# Editing a minibinder against a CDGSH zinc finger protein

The target was the iron-binding zinc finger CDGSH type domain-containing protein from Patiria miniata.

Target sequence: MAVSDQAKERLCPAVSQYGPANVRDLEPGKKMKWCTCGLSKTQPWCDGAHKGTGFKSLKWIVPEKPQSVYSICMCKHTQNPPFCDATHTNLPAAVEQTQTSCPGRSDHHMRACPKLCTKCGWVPDF

Starting minibinder: MSKKEMKKIFKKMLKILENEYPQDEDIIVQMTIHLRYLIKLIEKGEDMEGAIIYFLRLLIQFLN

Predicted complex (target, then binder):
Amino acid sequence: MAVSDQAKERLCPAVSQYGPANVRDLEPGKKMKWCTCGLSKTQPWCDGAHKGTGFKSLKWIVPEKPQSVYSICMCKHTQNPPFCDATHTNLPAAVEQTQTSCPGRSDHHMRACPKLCTKCGWVPDF
Amino acid sequence: MSKKEMKKIFKKMLKILENEYPQDEDIIVQMTIHLRYLIKLIEKGEDMEGAIIYFLRLLIQFLN
């Protein structure tokens, strides 16, 4: 089966926090799985919440000479995953606009989006 | 002040942080990340207002 353009469309994640998690003293060589969907209860890292959403975690292996501090993206919109690049500072208004104008907005409150709306990143509040 | 002048100032601040401040404190790491972002926004001609305000808050935190 050929991979369609629809199968490669970017899914819109939920923003878990508008600012990074600063993590310290990571073990060299440890495999970390960054949450890409924004739904993990163990942010910034994956806990399996992405299952059924179309998102997949991002593997990152801690360097053999790690930095003392890594700023790990929590907004999920970074252009340098899994790291914070300050994208979150311009993001809140853009996210609000995207969710307000979402084509599927009428379905948000009808439980049509069980975990999140992947078109706009809206997370059910019911 | 022109965006070219701002970029020059941000690059000077970034150099000072990288050369004189260890990247082992959260606030230093954050200021470094945000200065790089501000420089990138200038280079792309993108709106900077939110990013500048955020950086000013980091700077105030650093000075306190």
């Amino acid at each position: 089966m050929a991979v369609s353009d629809q199968a490669k469309e970017r899914l819109c994640p939920a923003v878990s926090q508008y600012g990074p998690a600063n993590v310290r003293d990571l073990e060299p060589g440890k495999k970390m799985k960054w949450c890409t969907c924004g739904l993990s209860k163990t942010q910034p890292w994956c806990d399996g919440a992405h299952k059924g959403t179309g998102f997949k975690s991002l593997k990152w292996i801690v360097p053999e000479k790690p930095q003392s501090v890594y700023s790990i993206c929590m907004c999920k919109h970074t252009q340098n995953p899994p790291f914070c690049d300050a994208t979150h500072t311009n993001l809140p208004a853009a996210v609000e606009q995207t969710q307000t104008s979402c084509p599927g907005r009428s379905d948000h409150h009808m439980r049509a989006c069980p975990k999140l709306c992947t078109k706009c990143g809206w997370v059910p509040d019911f | 002040m022109s965006k070219k002048e701002m970029k020059k100032i941000f690059k000077k601040m970034l150099k000072i942080l990288e050369n004189e401040y260890p990247q082992d404190e959260d606030i230093i790491v954050q200021m470094t990340i945000h200065l790089r972002y501000l420089i990138k926004l200038i280079e792309k001609g993108e709106d900077m207002e939110g990013a500048i305000i955020y950086f000013l808050r980091l700077l105030i935190q650093f000075l306190n």

All structures and binding outcomes described here were computed, not measured.

## Trial 1: A51V

The predicted effect of A51V was strongly negative. A51, in the binder's third helix, had hydrogen-bonded through its backbone to target N90. With valine, the binder could not be placed reliably. Valine has the same backbone groups, so its branched side chain may have crowded this close approach.

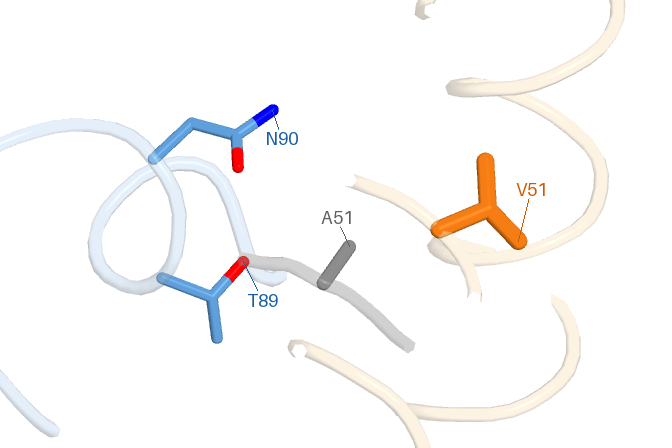
A51V laid onto the earlier design's pose near T89 and N90, with the old side chain gray, the new one orange and target residues blue. In every panel, a dashed line is a polar contact in that particular model; the text counts only contacts that most of the models share.

## Trial 2: D24K and A51G

Together, D24K and A51G were far inferior to the starting design by the score. Binder D24, in a loop, had made a backbone hydrogen bond to target R24, and the variant had no dependable binding mode. Lysine could repel that arginine and glycine could loosen the third helix, but their effects were not separated.

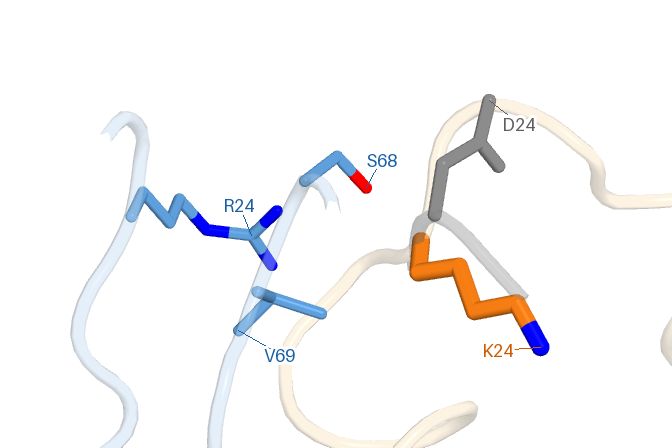
D24K with target R24, S68 and V69.

## Trial 3: Y37L

Y37L made the modelled interaction much weaker. From the binder's second helix, Y37 had rested against target A86 and T87 and hydrogen-bonded to N90. Leucine lacks both the broad ring and the hydroxyl, which may explain why the predicted complex became uncertain.

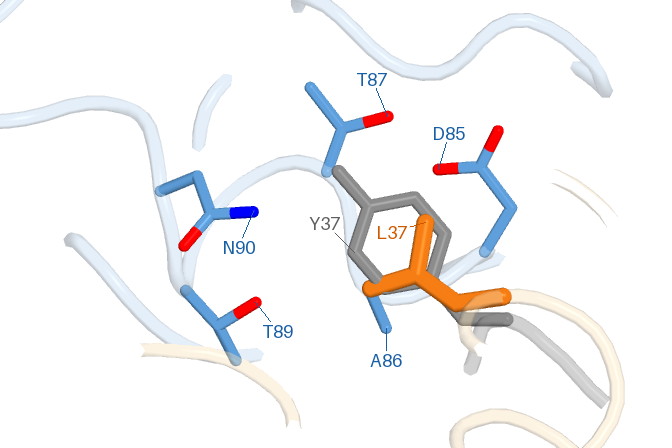
Y37L with target D85, A86, T87, T89 and N90.

## Trial 4: A51M

A51M was predicted to be highly deleterious. No trustworthy arrangement emerged to preserve the backbone bond to target N90. Methionine is flexible and unbranched yet fared like valine, suggesting that this position had little room for extra bulk.

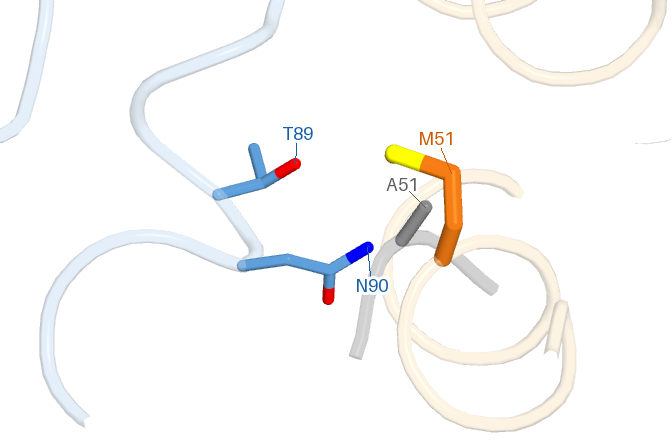
A51M beside target T89 and N90.

## Trial 5: D24L

With D24L, the modelled interaction got weaker, and the binder's placement became doubtful. Although the original bond to target R24 used the backbone, aspartate may have helped by shaping the loop or supplying negative charge near the arginine.

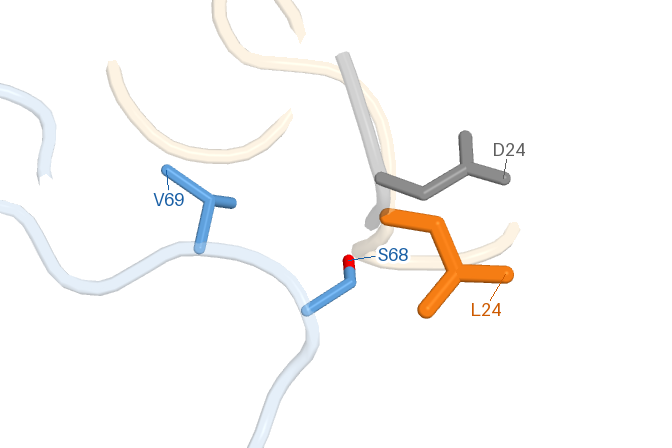
D24L near target S68 and V69.

## Trial 6: Q30L and I33V

The pair Q30L and I33V had a negative predicted effect. In the second helix, Q30 had touched target P20 and hydrogen-bonded to N22 and S71, while I33 lay against C84, D85 and A86. The variant had no reliable fit. Leucine's side chain cannot hydrogen-bond and valine reaches less far than isoleucine, so either could have contributed.

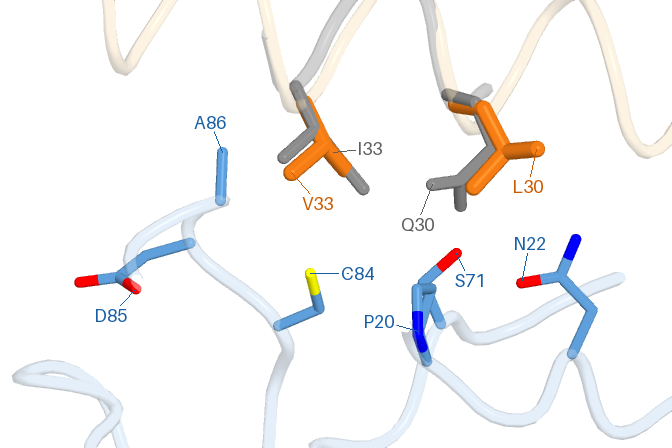
Q30L and I33V with target P20, N22, S71, C84, D85 and A86.

## Trial 7: Y37W and A51Q

Combining Y37W with A51Q was predicted to be severely deleterious. Both original residues had hydrogen-bonded to target N90, and the new complex was too uncertain to assign contacts. Both replacements were larger, making crowding plausible, though neither could be blamed individually.

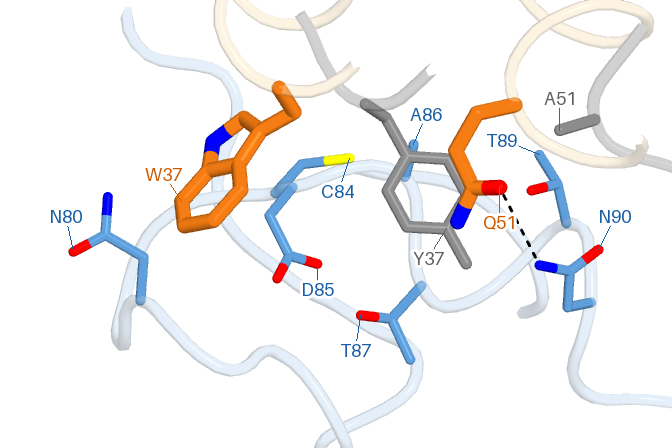
Y37W and A51Q with target N80, C84 to T87, T89 and N90.

## Trial 8: D24V and I33V

D24V with I33V was inferior by the score. Neither the loop's bond to target R24 nor the contacts with C84 to A86 could be established in the uncertain model. Replacing D24 alone had already hurt, so this said little about valine at binder position 33.

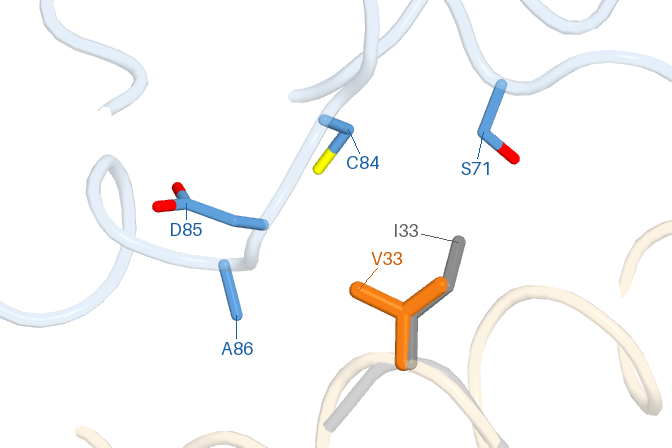
I33V with target S71, C84, D85 and A86.

## Trial 9: Q30E and I52Q

Q30E and I52Q together were predicted to be beneficial, and both entered the running best. E30 kept the contact with target P20 and the hydrogen bond to N22 but lost the bond to S71. Binder V29 gained a contact with target V69, while position 52, in the third helix, had no lasting contact before or after.

Glutamate preserves glutamine's shape and still accepts hydrogen bonds, which probably suited N22. The gain could nevertheless have come from either edit.

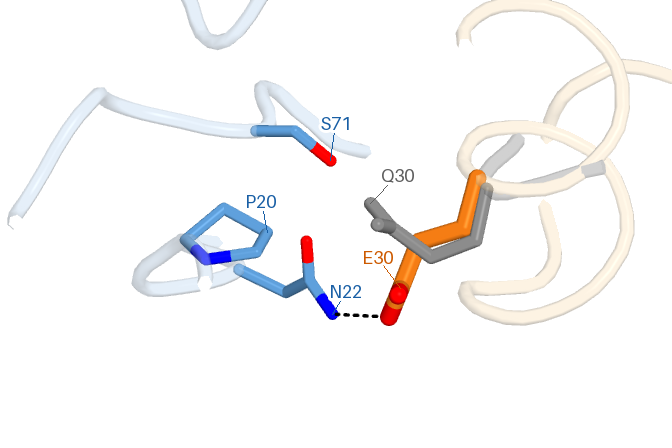
Q30E with target P20, N22 and S71.

## Trial 10: V29E and Y37H

The modelled interaction became far weaker with V29E and Y37H. In the running best, V29 had touched target V69, and Y37 had covered A86 and T87. The variant found no convincing position. A charge facing hydrophobic V69, or a smaller ring at binder position 37, could account for this.

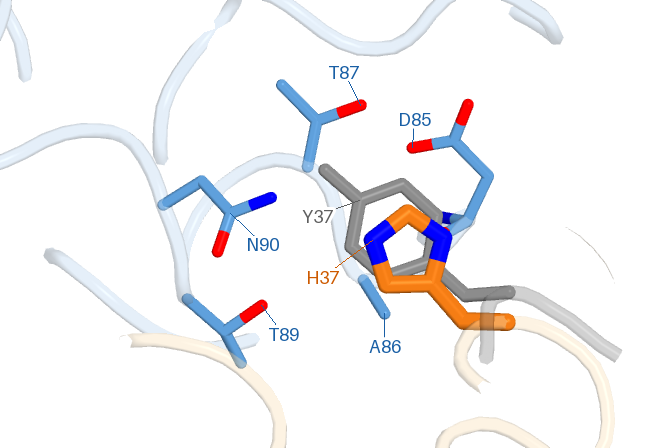
Y37H with target D85, A86, T87, T89 and N90.

## Trial 11: F55V

F55V was superior by the score and was carried forward. Neither residue at this third-helix position contacted the target consistently. Elsewhere, binder H34 gained a hydrogen bond to target H88, and Y37 recovered its bond to N90. Meanwhile, I33 lost contact with target A86, and A51 lost its backbone bond to N90. The smaller side chain may have acted indirectly, letting the helices settle differently.

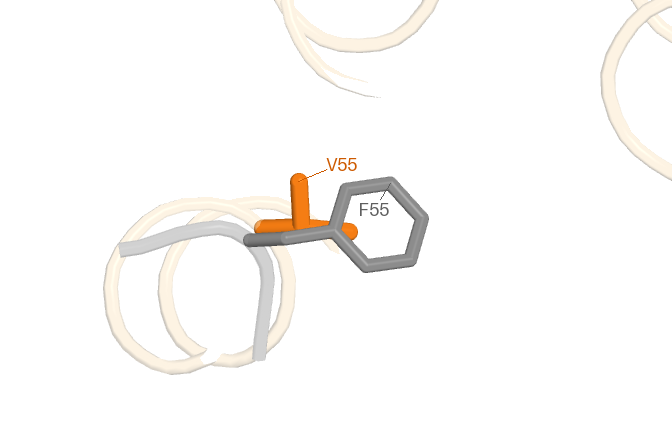
F55V, with no target residue close enough to be drawn.

## Trial 12: D26L and I33L

For D26L with I33L, the predicted effect was sharply negative. D26, in the second helix, had touched target N22 and formed a salt bridge with R24, while I33 met C84 and D85. The variant's docking was unreliable. Leucine cannot make that salt bridge, but the change at position 33 could also have been responsible.

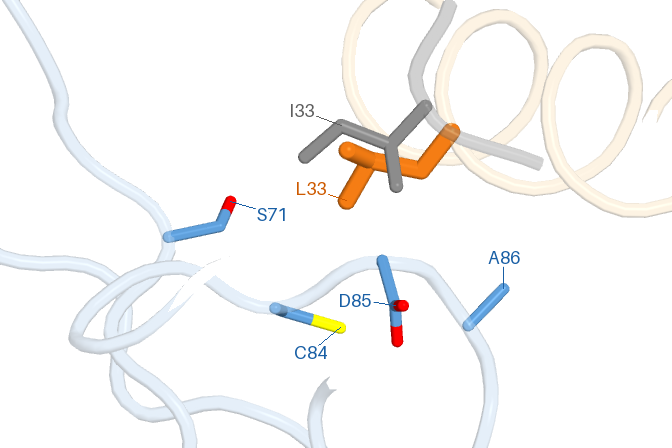
I33L with target S71, C84, D85 and A86.

## Trial 13: E30R and L41D

E30R plus L41D ranked far below the running best by the score. E30 had contacted target P20 and N22, hydrogen-bonding to the latter, while L41, in the second helix, only grazed N90. No credible placement remained. Arginine's length and reversed charge may have disrupted the fit at N22, though L41D's share was unknown.

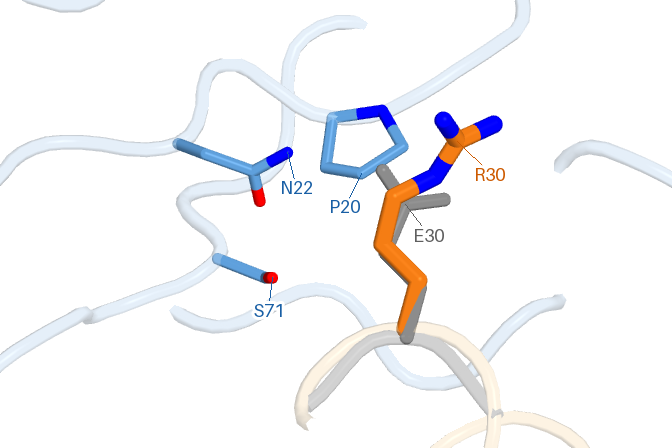
E30R laid onto the earlier design's pose, with target P20, N22 and S71.

## Trial 14: K15D and L41Q

K15D and L41Q strengthened the modelled interaction and joined the running best. Position 15, in the first helix, had no persistent target contact in either form, and Q41 brushed target N90 as lightly as leucine had. Binder A51 gained a contact with target T89. Glutamine might suit this polar edge, but the contacts did not reveal which edit helped.

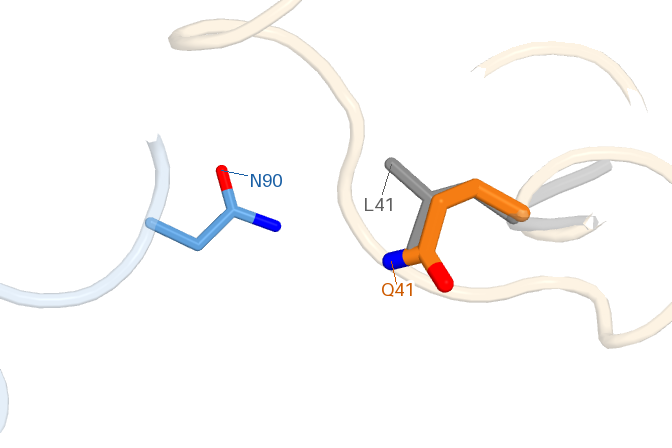
L41Q near target N90.

## Trial 15: I33L

Alone, I33L was predicted to be strongly deleterious. Leucine kept the contacts with target C84 and D85 and even added A86, so the contacts did not explain the loss. Isoleucine's particular branching may have fitted this loop better. The result also meant that trial 12 could not be pinned on D26L.

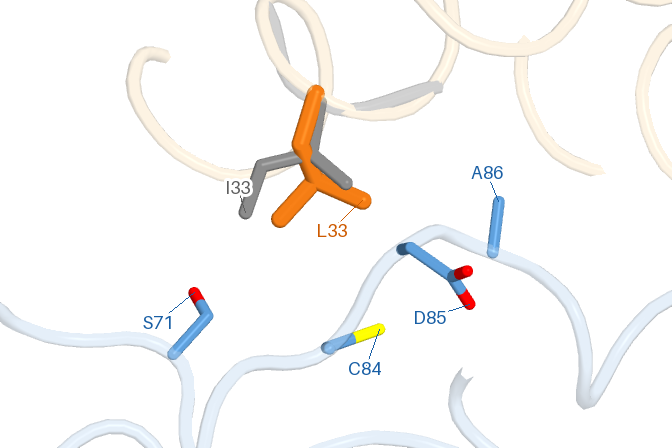
I33L against target S71, C84, D85 and A86.

## Trial 16: V29I and E30N

V29I and E30N left the modelled interaction much weaker. V29 had met target V69 and E30 had engaged P20 and N22, but the variant's position was unresolved. Isoleucine may have crowded V69, or the shorter asparagine may have fallen short of N22.

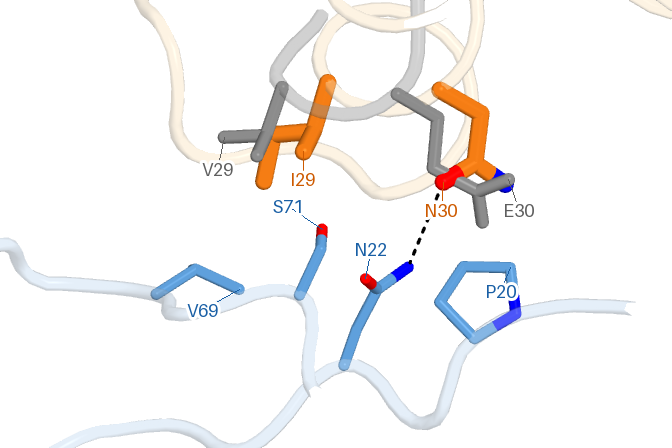
V29I and E30N with target P20, N22, V69 and S71.

## The overall best design

The best design came from trial 14 and carried K15D, Q30E, L41Q, I52Q and F55V. It was far superior to the start by the score, with a confidently predicted interface.

Final sequence: MSKKEMKKIFKKMLDILENEYPQDEDIIVEMTIHLRYLIKQIEKGEDMEGAQIYVLRLLIQFLN

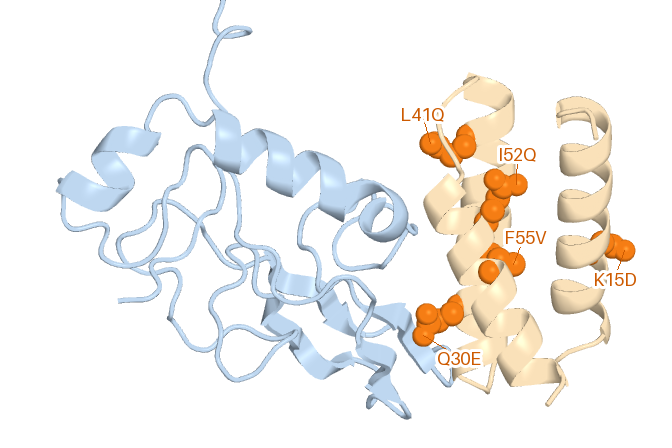
The whole final complex, with the target pale blue, the binder pale orange and side chains that differ from the start as orange spheres.

## What this target wants

Around target P20, N22 and R24, the predictions favored acidic binder residues: D24 with its backbone bond to R24, D26 with its salt bridge, and E30 hydrogen-bonding to N22. Beside them, compact, hydrophobic V29 met target V69.

Along target C84 to N90, they favored I33 against C84 and D85, and Y37 covering A86 and T87 while bonding to N90. Small A51 fitted against T89. Binder H34 bonded to target H88, Y54 lay against H88 and T89, and the backbone of D47 bonded to N90, although these three positions were never edited.

The clearest things to avoid, each tested alone, were valine or methionine at binder position 51 and leucine at 24, 33 or 37. Warnings about positions 26, 29 and 30 rested only on paired edits. Apart from the conservative Q30E, every retained edit lay where the binder made little or no target contact, so the predictions favored preserving the central side chains and adjusting the residues around them.